Target, a bacterial DUF5678 domain-containing protein: MQTMSMSSDFDLTAFAEKAERIYAERYKADFEKLYHGKIVAIEPESGECFLGDSKMAAAISAKKRFPGGVFHFIRVGHQAMYKRR

Starting antibody Fv, numbered sequentially along each chain: VH: EVQLVESGGGLVQPGGSLRLSCVASGLTLSSKSMSWVRQAPGKGLEWVSAIRGSGGKTYYSDSVKGRFTISRDSSMNTLYLQMDSLRVEDTAVYFCARAISVRLGGDGGPQYLLLYWGQGTLVTVSS VL: QSVVTQPPSVSAAPGQKVTISCSGGSFGSPGYVVSWYQQLPGTAPKLLIYDNDKRPSGIPDRFSGSKSGTSATLDITGLQTGDEADYYCGTWENKLSTYVFGGGTKLTVL

Structure prediction before any mutation:
Amino acid sequence: MQTMSMSSDFDLTAFAEKAERIYAERYKADFEKLYHGKIVAIEPESGECFLGDSKMAAAISAKKRFPGGVFHFIRVGHQAMYKRR
Amino acid sequence: EVQLVESGGGLVQPGGSLRLSCVASGLTLSSKSMSWVRQAPGKGLEWVSAIRGSGGKTYYSDSVKGRFTISRDSSMNTLYLQMDSLRVEDTAVYFCARAISVRLGGDGGPQYLLLYWGQGTLVTVSS
Amino acid sequence: QSVVTQPPSVSAAPGQKVTISCSGGSFGSPGYVVSWYQQLPGTAPKLLIYDNDKRPSGIPDRFSGSKSGTSATLDITGLQTGDEADYYCGTWENKLSTYVFGGGTKLTVL
């Protein structure tokens, strides 16, 4: 089945790559010192992030700010996993 | 190691202007949240201004709104505070700080902490 | 008048414990957190506690924080003369779009 790439010209790979660049540039160095193990939800158009102890917790916060938004999730401190294809 | 070094403080008359600078090393300022905090002699800390990493949105305390402007120059890795229409009550040591701005829980508001601080620069407003 | 209140001073002998309170502001609102800052005499503040009860690397565990309802506390055990400083709590006030510090607490170690 075709995924998100078939609807509204959405490209899941480009979306994820943009979110990963934002995280690396803005948040990663300090979050690894302060928030190891937390889940980060990134909204790539705004560059805003939302932290939680779980994906669900981060998503709840993100959806309050961006109802209907699409988010990329990163676990702080697990760079190798988030850099794989 | 992160270092923040403020400069540009000095003696100025009421109604005058100064521009404070904060040069960062070990930290790239572009796209990061930053703040100015001041401390009048013998007094507590007072938050002055912030600039957000995302979109560069700026925030000011009511005491300085309309008179002070926070900005940055990413090519110089420098944060600025332009202070216009200075008053005697603006006399303080001004600190530059690296802020972490993040949302926690479900309230939709940003959570904010000041992780790294500079040493401060003294501004004296006196006639 | 400060939105966030701290006692102006506390004191105790070396080796003892002190508790510094911080109350008011948005502390009771979901998702709001408190940070604590230490300012040694003649120096810049430094982050001591974040996210209510977390310590950055390099801060000894004799410093601990907690938050309950609209109140937060900083506990310092095993007091040393080098702990003599001003202590500030701080939080973001979303309604005002500002960061707010408490008035500060001067700790004297006698």

All structures and binding outcomes here are computational predictions, and none comes from an experiment.

## Trial 1: VH R103->W

VH R103->W, in CDR-H3, is predicted to be beneficial and becomes the running best. The arginine lies against target F50 and forms a backbone hydrogen bond with target L51, but its positive charge sits near target R65. Tryptophan keeps the first contacts, rests against that target arginine, and adds hydrogen bonds to target E48 and the backbone of target C49. VH D107 also gains a salt bridge with target K64. The gain probably reflects both relief of repulsion and the fit of a broad aromatic ring.

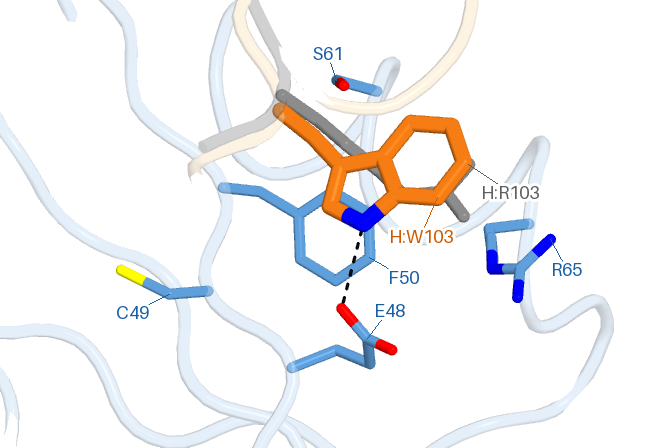
VH R103->W, with the old side chain in gray, the new one in orange, and target E48, C49, F50 and R65 in blue. Each close-up shows one of several predicted models, with close polar atoms joined by dashes; some don't hold up in repeat predictions, and the text doesn't count them.

## Trial 2: VL Y50->V

Computed binding goes down with the framework mutation VL Y50->V. Tyrosine covers target L34 and Y35 and hydrogen-bonds to the backbone of target L34. The shorter valine reaches only the leucine and cannot make that bond. New contacts elsewhere, including VL P56 against target L34, apparently do not compensate, and VL K54 now sits near the like-charged target K38.

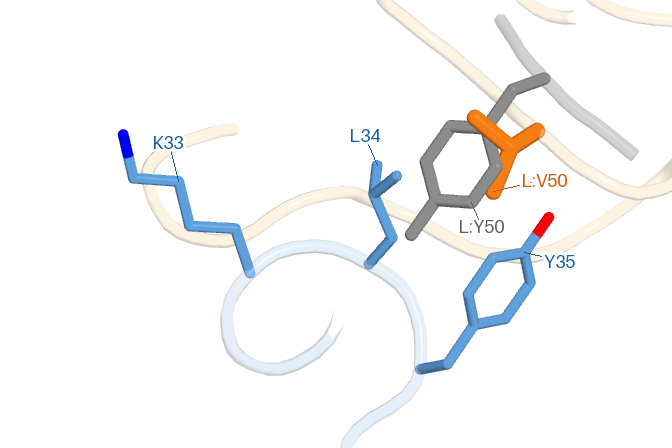
VL Y50->V beside target K33, L34 and Y35.

## Trial 3: VL Y50->S

VL Y50->S is computed to be unfavorable, so tyrosine stays. Serine has a hydroxyl but only grazes target L34, losing the bond to its backbone and the contact with target Y35. VL D51 gains a hydrogen bond to target Y35, while VH Y116 loses its own to target K33. Together with valine, this suggests that the position needs a ring's reach and surface.

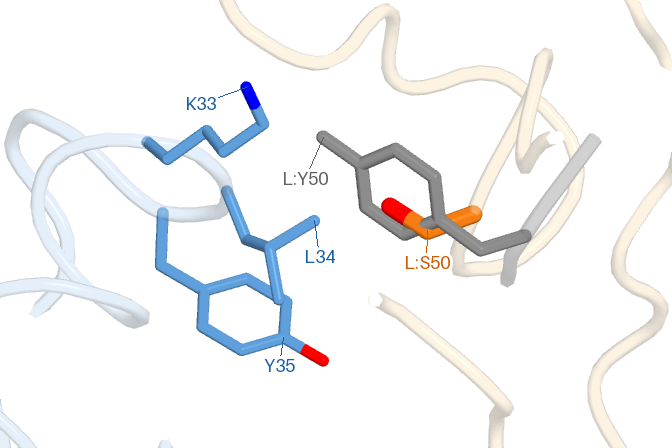
VL Y50->S with target K33, L34 and Y35.

## Trial 4: VL D51->F

Predicted affinity is far lower with VL D51->F, in CDR-L2, and the mutation is dropped. The aspartate has no stable target contact in the running best, and the mutant cannot be placed reliably on the target, so contacts do not explain the loss.

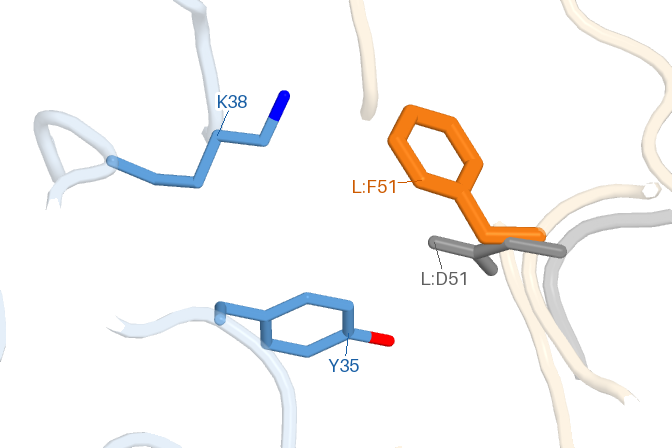
VL D51->F shown with target Y35 and K38.

## Trial 5: VH G105->N

VH G105->N, in CDR-H3, is predicted to be neutral and is not carried forward. Glycine only skims target S61, and asparagine makes similarly faint contact with target L51 and S61. The backbone of neighboring VH G106 gains a hydrogen bond to target S61, without evident net benefit.

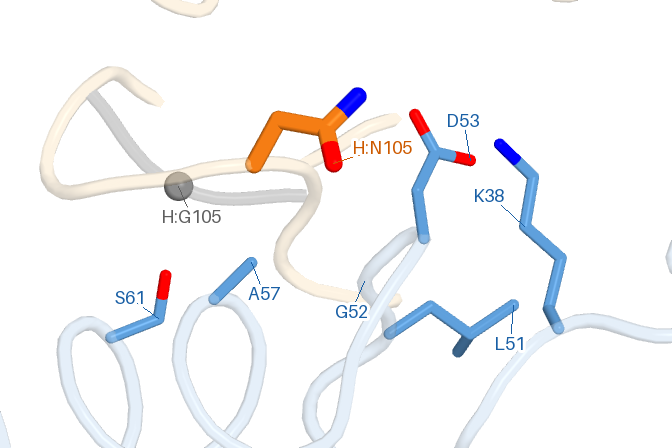
VH G105->N near target L51, G52, A57 and S61.

## Trial 6: VH W103->M

With VH W103->M, computed binding goes down, and tryptophan is retained. Methionine preserves the contact with target F50 and the backbone bond to target L51, but gives up the interactions with target E48, C49 and R65. VH R98 also loses its bond to the backbone of target R26. Since methionine is uncharged too, tryptophan seems to offer more than the removal of a charge, probably through its flat ring and hydrogen-bond donor.

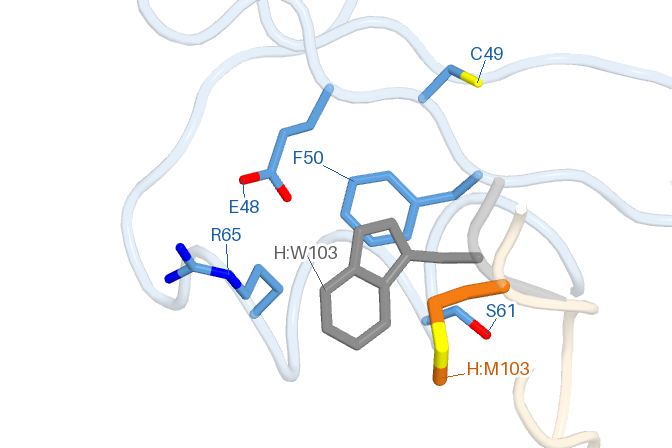
VH W103->M alongside target E48, C49, F50 and R65.

## Trial 7: VH Y116->R

Predicted affinity is essentially unchanged by VH Y116->R, at the end of CDR-H3, and the running best stands. A hydrogen bond to target K33 gives way to a positive charge near that lysine, while VL D51 gains a hydrogen bond to target Y35. These changes may offset each other, or the position may matter little.

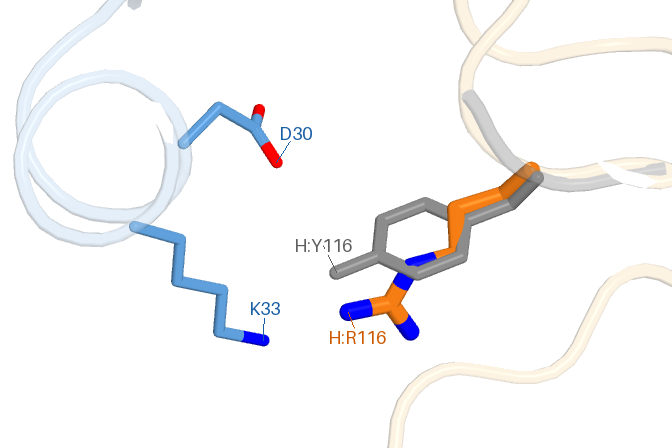
VH Y116->R next to target D30 and K33.

## Trial 8: VH G53->S

VH G53->S, in CDR-H2, is computed to be favorable and joins the running best. Glycine hardly reaches target R26, whereas serine sits against it, plausibly filling a small gap beside this helical residue. Meanwhile VH S31 trades its contact with target R26 for a hydrogen bond to the backbone of target E25.

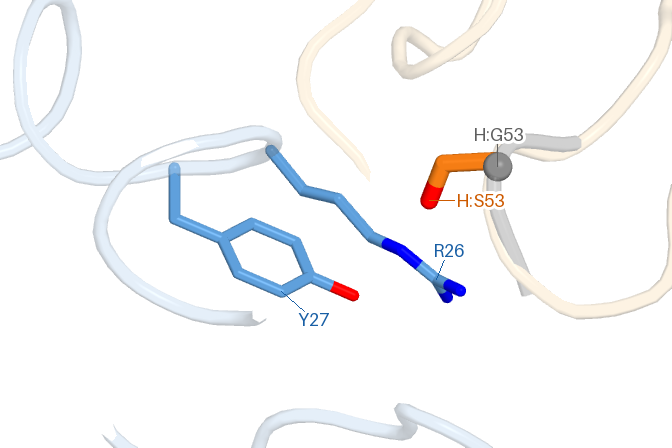
VH G53->S with target R26 and Y27.

## Trial 9: VH V102->Y

Computed binding goes up sharply with VH V102->Y, in CDR-H3, and the mutation is kept. Valine already touches target F31, C49 and L51. Tyrosine holds this largely hydrophobic patch and extends to target Y35, adding both ring contact and a hydrogen bond. Nearby, VH I100 and the backbone of VH S101 engage target Y27, although some packing against target D30 and L34 is lost. The patch appears to suit a large ring with a polar tip.

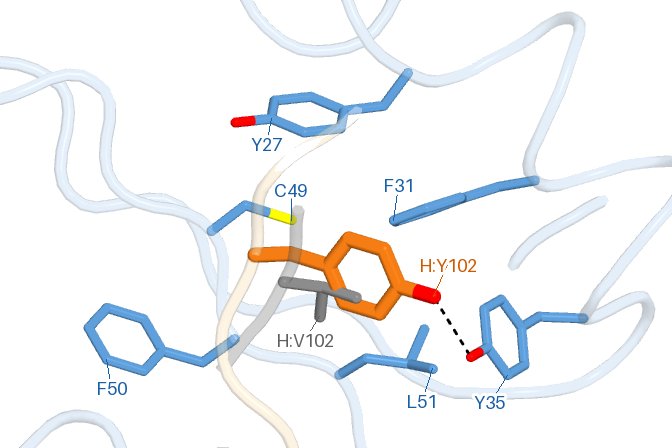
VH V102->Y among target Y27, F31, Y35, C49 and L51.

## Trial 10: VH Y102->H

VH Y102->H is predicted to be strongly deleterious and is discarded. Histidine touches the same target residues as tyrosine but lacks the hydrogen bond to target Y35, and the loop's contacts with target Y27 disappear. Keeping the same neighbors is evidently not enough: the smaller, more polar ring probably matches the hydrophobic surface poorly.

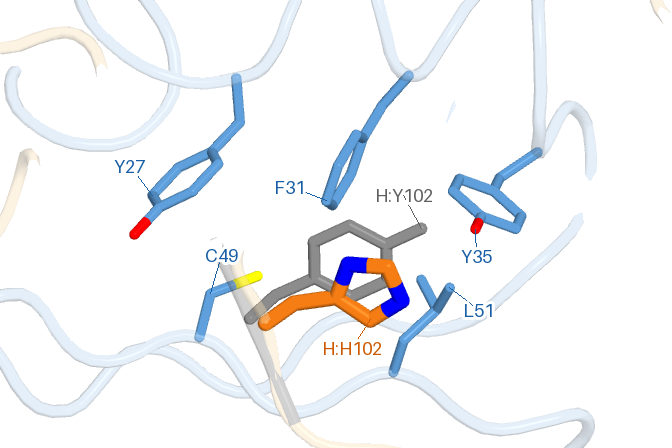
VH Y102->H amid target Y27, F31, Y35, C49 and L51.

## Trial 11: VH S31->P

Computed binding holds steady with VH S31->P, in CDR-H1, so serine remains. Proline still leans on target E25 but loses the hydrogen bond to its backbone, and VH S54 loses its bond to target R26. These bonds may contribute little, or proline's rigidity may make up for them.

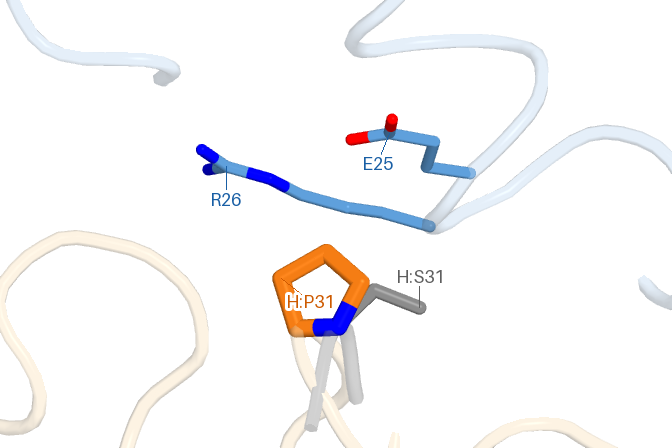
VH S31->P beside target E25 and R26.

## Trial 12: VH K32->Y

Predicted affinity is higher with VH K32->Y, in CDR-H1, which enters the running best. Lysine hydrogen-bonds to the backbone of target E25, while tyrosine instead lies against target R26. Aromatic rings pair well with arginine, which may explain the gain. The surroundings shift too: VH I100 and VH L115 regain target D30 and L34, respectively, as VH S31 and VH S53 lose their hold on target E25 and R26.

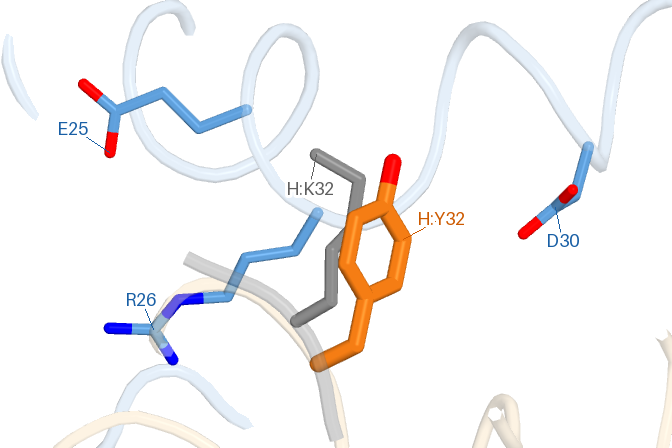
VH K32->Y near target E25, R26 and D30.

## Trial 13: VL P56->L

VL P56->L, in CDR-L2, is predicted to be neutral and is not adopted. Both side chains merely brush target L34, suggesting a rim position where extra hydrophobic bulk finds little to bury.

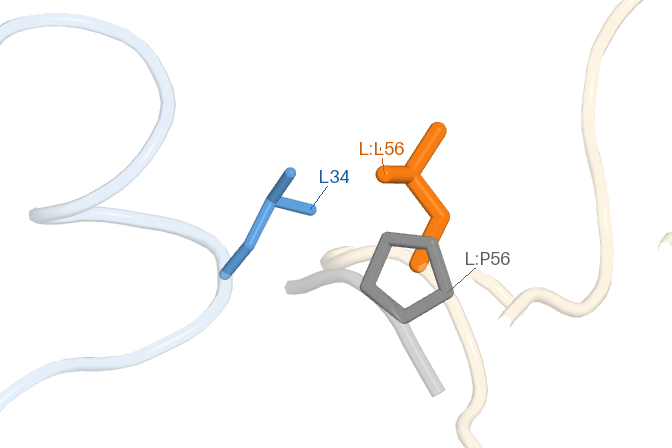
VL P56->L next to target L34.

## Trial 14: VH L104->F

The CDR-H3 mutation VH L104->F is computed to be unfavorable, so leucine stays. Phenylalanine gains contact with target Y35 and L51, but the position's backbone hydrogen bond to target S61 is lost. So are the VH D107 salt bridge with target K64 and the hydrogen bonds from VL D51 to target Y35 and VH S54 to target R26. The ring may make room for itself by shifting the loop.

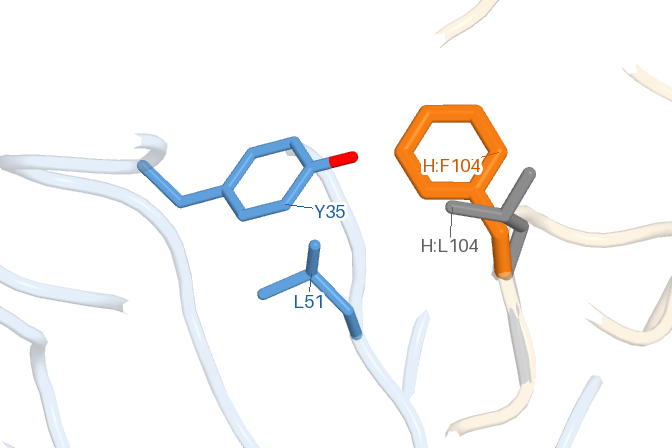
VH L104->F with target Y35 and L51.

## Trial 15: VH Y102->L

VH Y102->L lowers predicted affinity, leaving the running best unchanged. Leucine still meets target F31, Y35 and L51, but loses target C49 and the hydrogen bond to target Y35, and VH I100 comes off target Y27. Valine, histidine and leucine all fall short here, which suggests that tyrosine's combination of length, hydrophobic ring and hydroxyl is what counts.

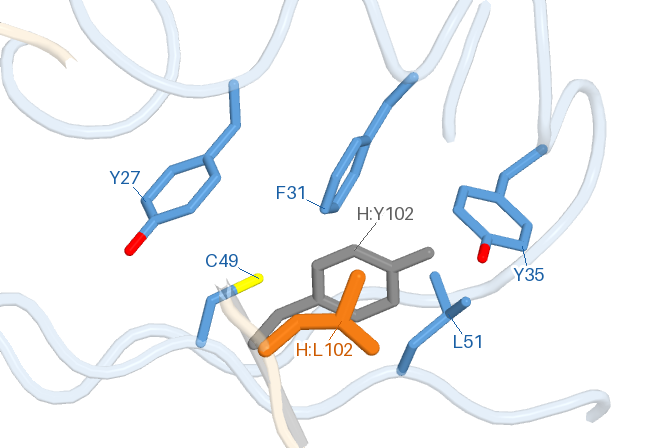
VH Y102->L among target Y27, F31, Y35, C49 and L51.

## The final design

The best design overall carries VH K32->Y + VH G53->S + VH V102->Y + VH R103->W. Its predicted affinity is far higher than that of the starting Fv, and its interface is modelled with confidence.

Final sequence: VH: EVQLVESGGGLVQPGGSLRLSCVASGLTLSSYSMSWVRQAPGKGLEWVSAIRSSGGKTYYSDSVKGRFTISRDSSMNTLYLQMDSLRVEDTAVYFCARAISYWLGGDGGPQYLLLYWGQGTLVTVSS VL: QSVVTQPPSVSAAPGQKVTISCSGGSFGSPGYVVSWYQQLPGTAPKLLIYDNDKRPSGIPDRFSGSKSGTSATLDITGLQTGDEADYYCGTWENKLSTYVFGGGTKLTVL

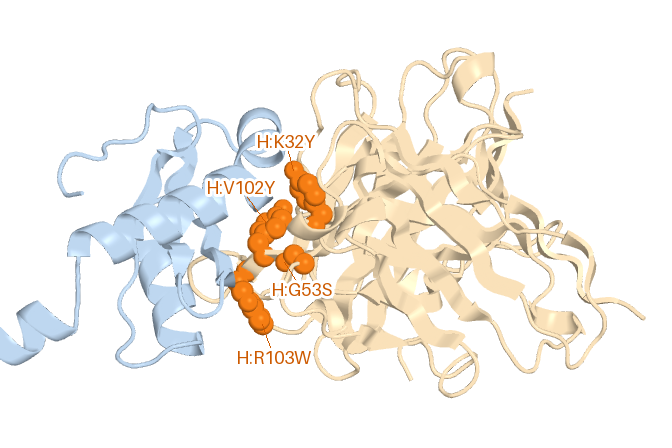
The whole final complex, with the target in pale blue, the binder in pale orange, and side chains that differ from the start as orange spheres.

## What this target wants

The predictions favor an interface built around aromatic residues in CDR-H3. Tyrosine at VH 102 covers target F31, C49 and L51 and hydrogen-bonds to target Y35. Tryptophan at VH 103 pairs with the target strand from E48 to L51 and rests against target R65. Around this core, they favor tyrosine at VL 50 over target L34 and Y35, with tyrosine at VH 32 and serine at VH 53 near target R26. The final model also has salt bridges from VH R52, VH R98 and VH D107 to target E48, D30 and K64, respectively, though no trial mutates them.

The predictions argue against smaller side chains at VH 102, VH 103 or VL 50, a positive charge beside target R65, and phenylalanine at VH 104 or VL 51. The mutations tried at VH 31, VH 105, VH 116 and VL 56 make little computed difference.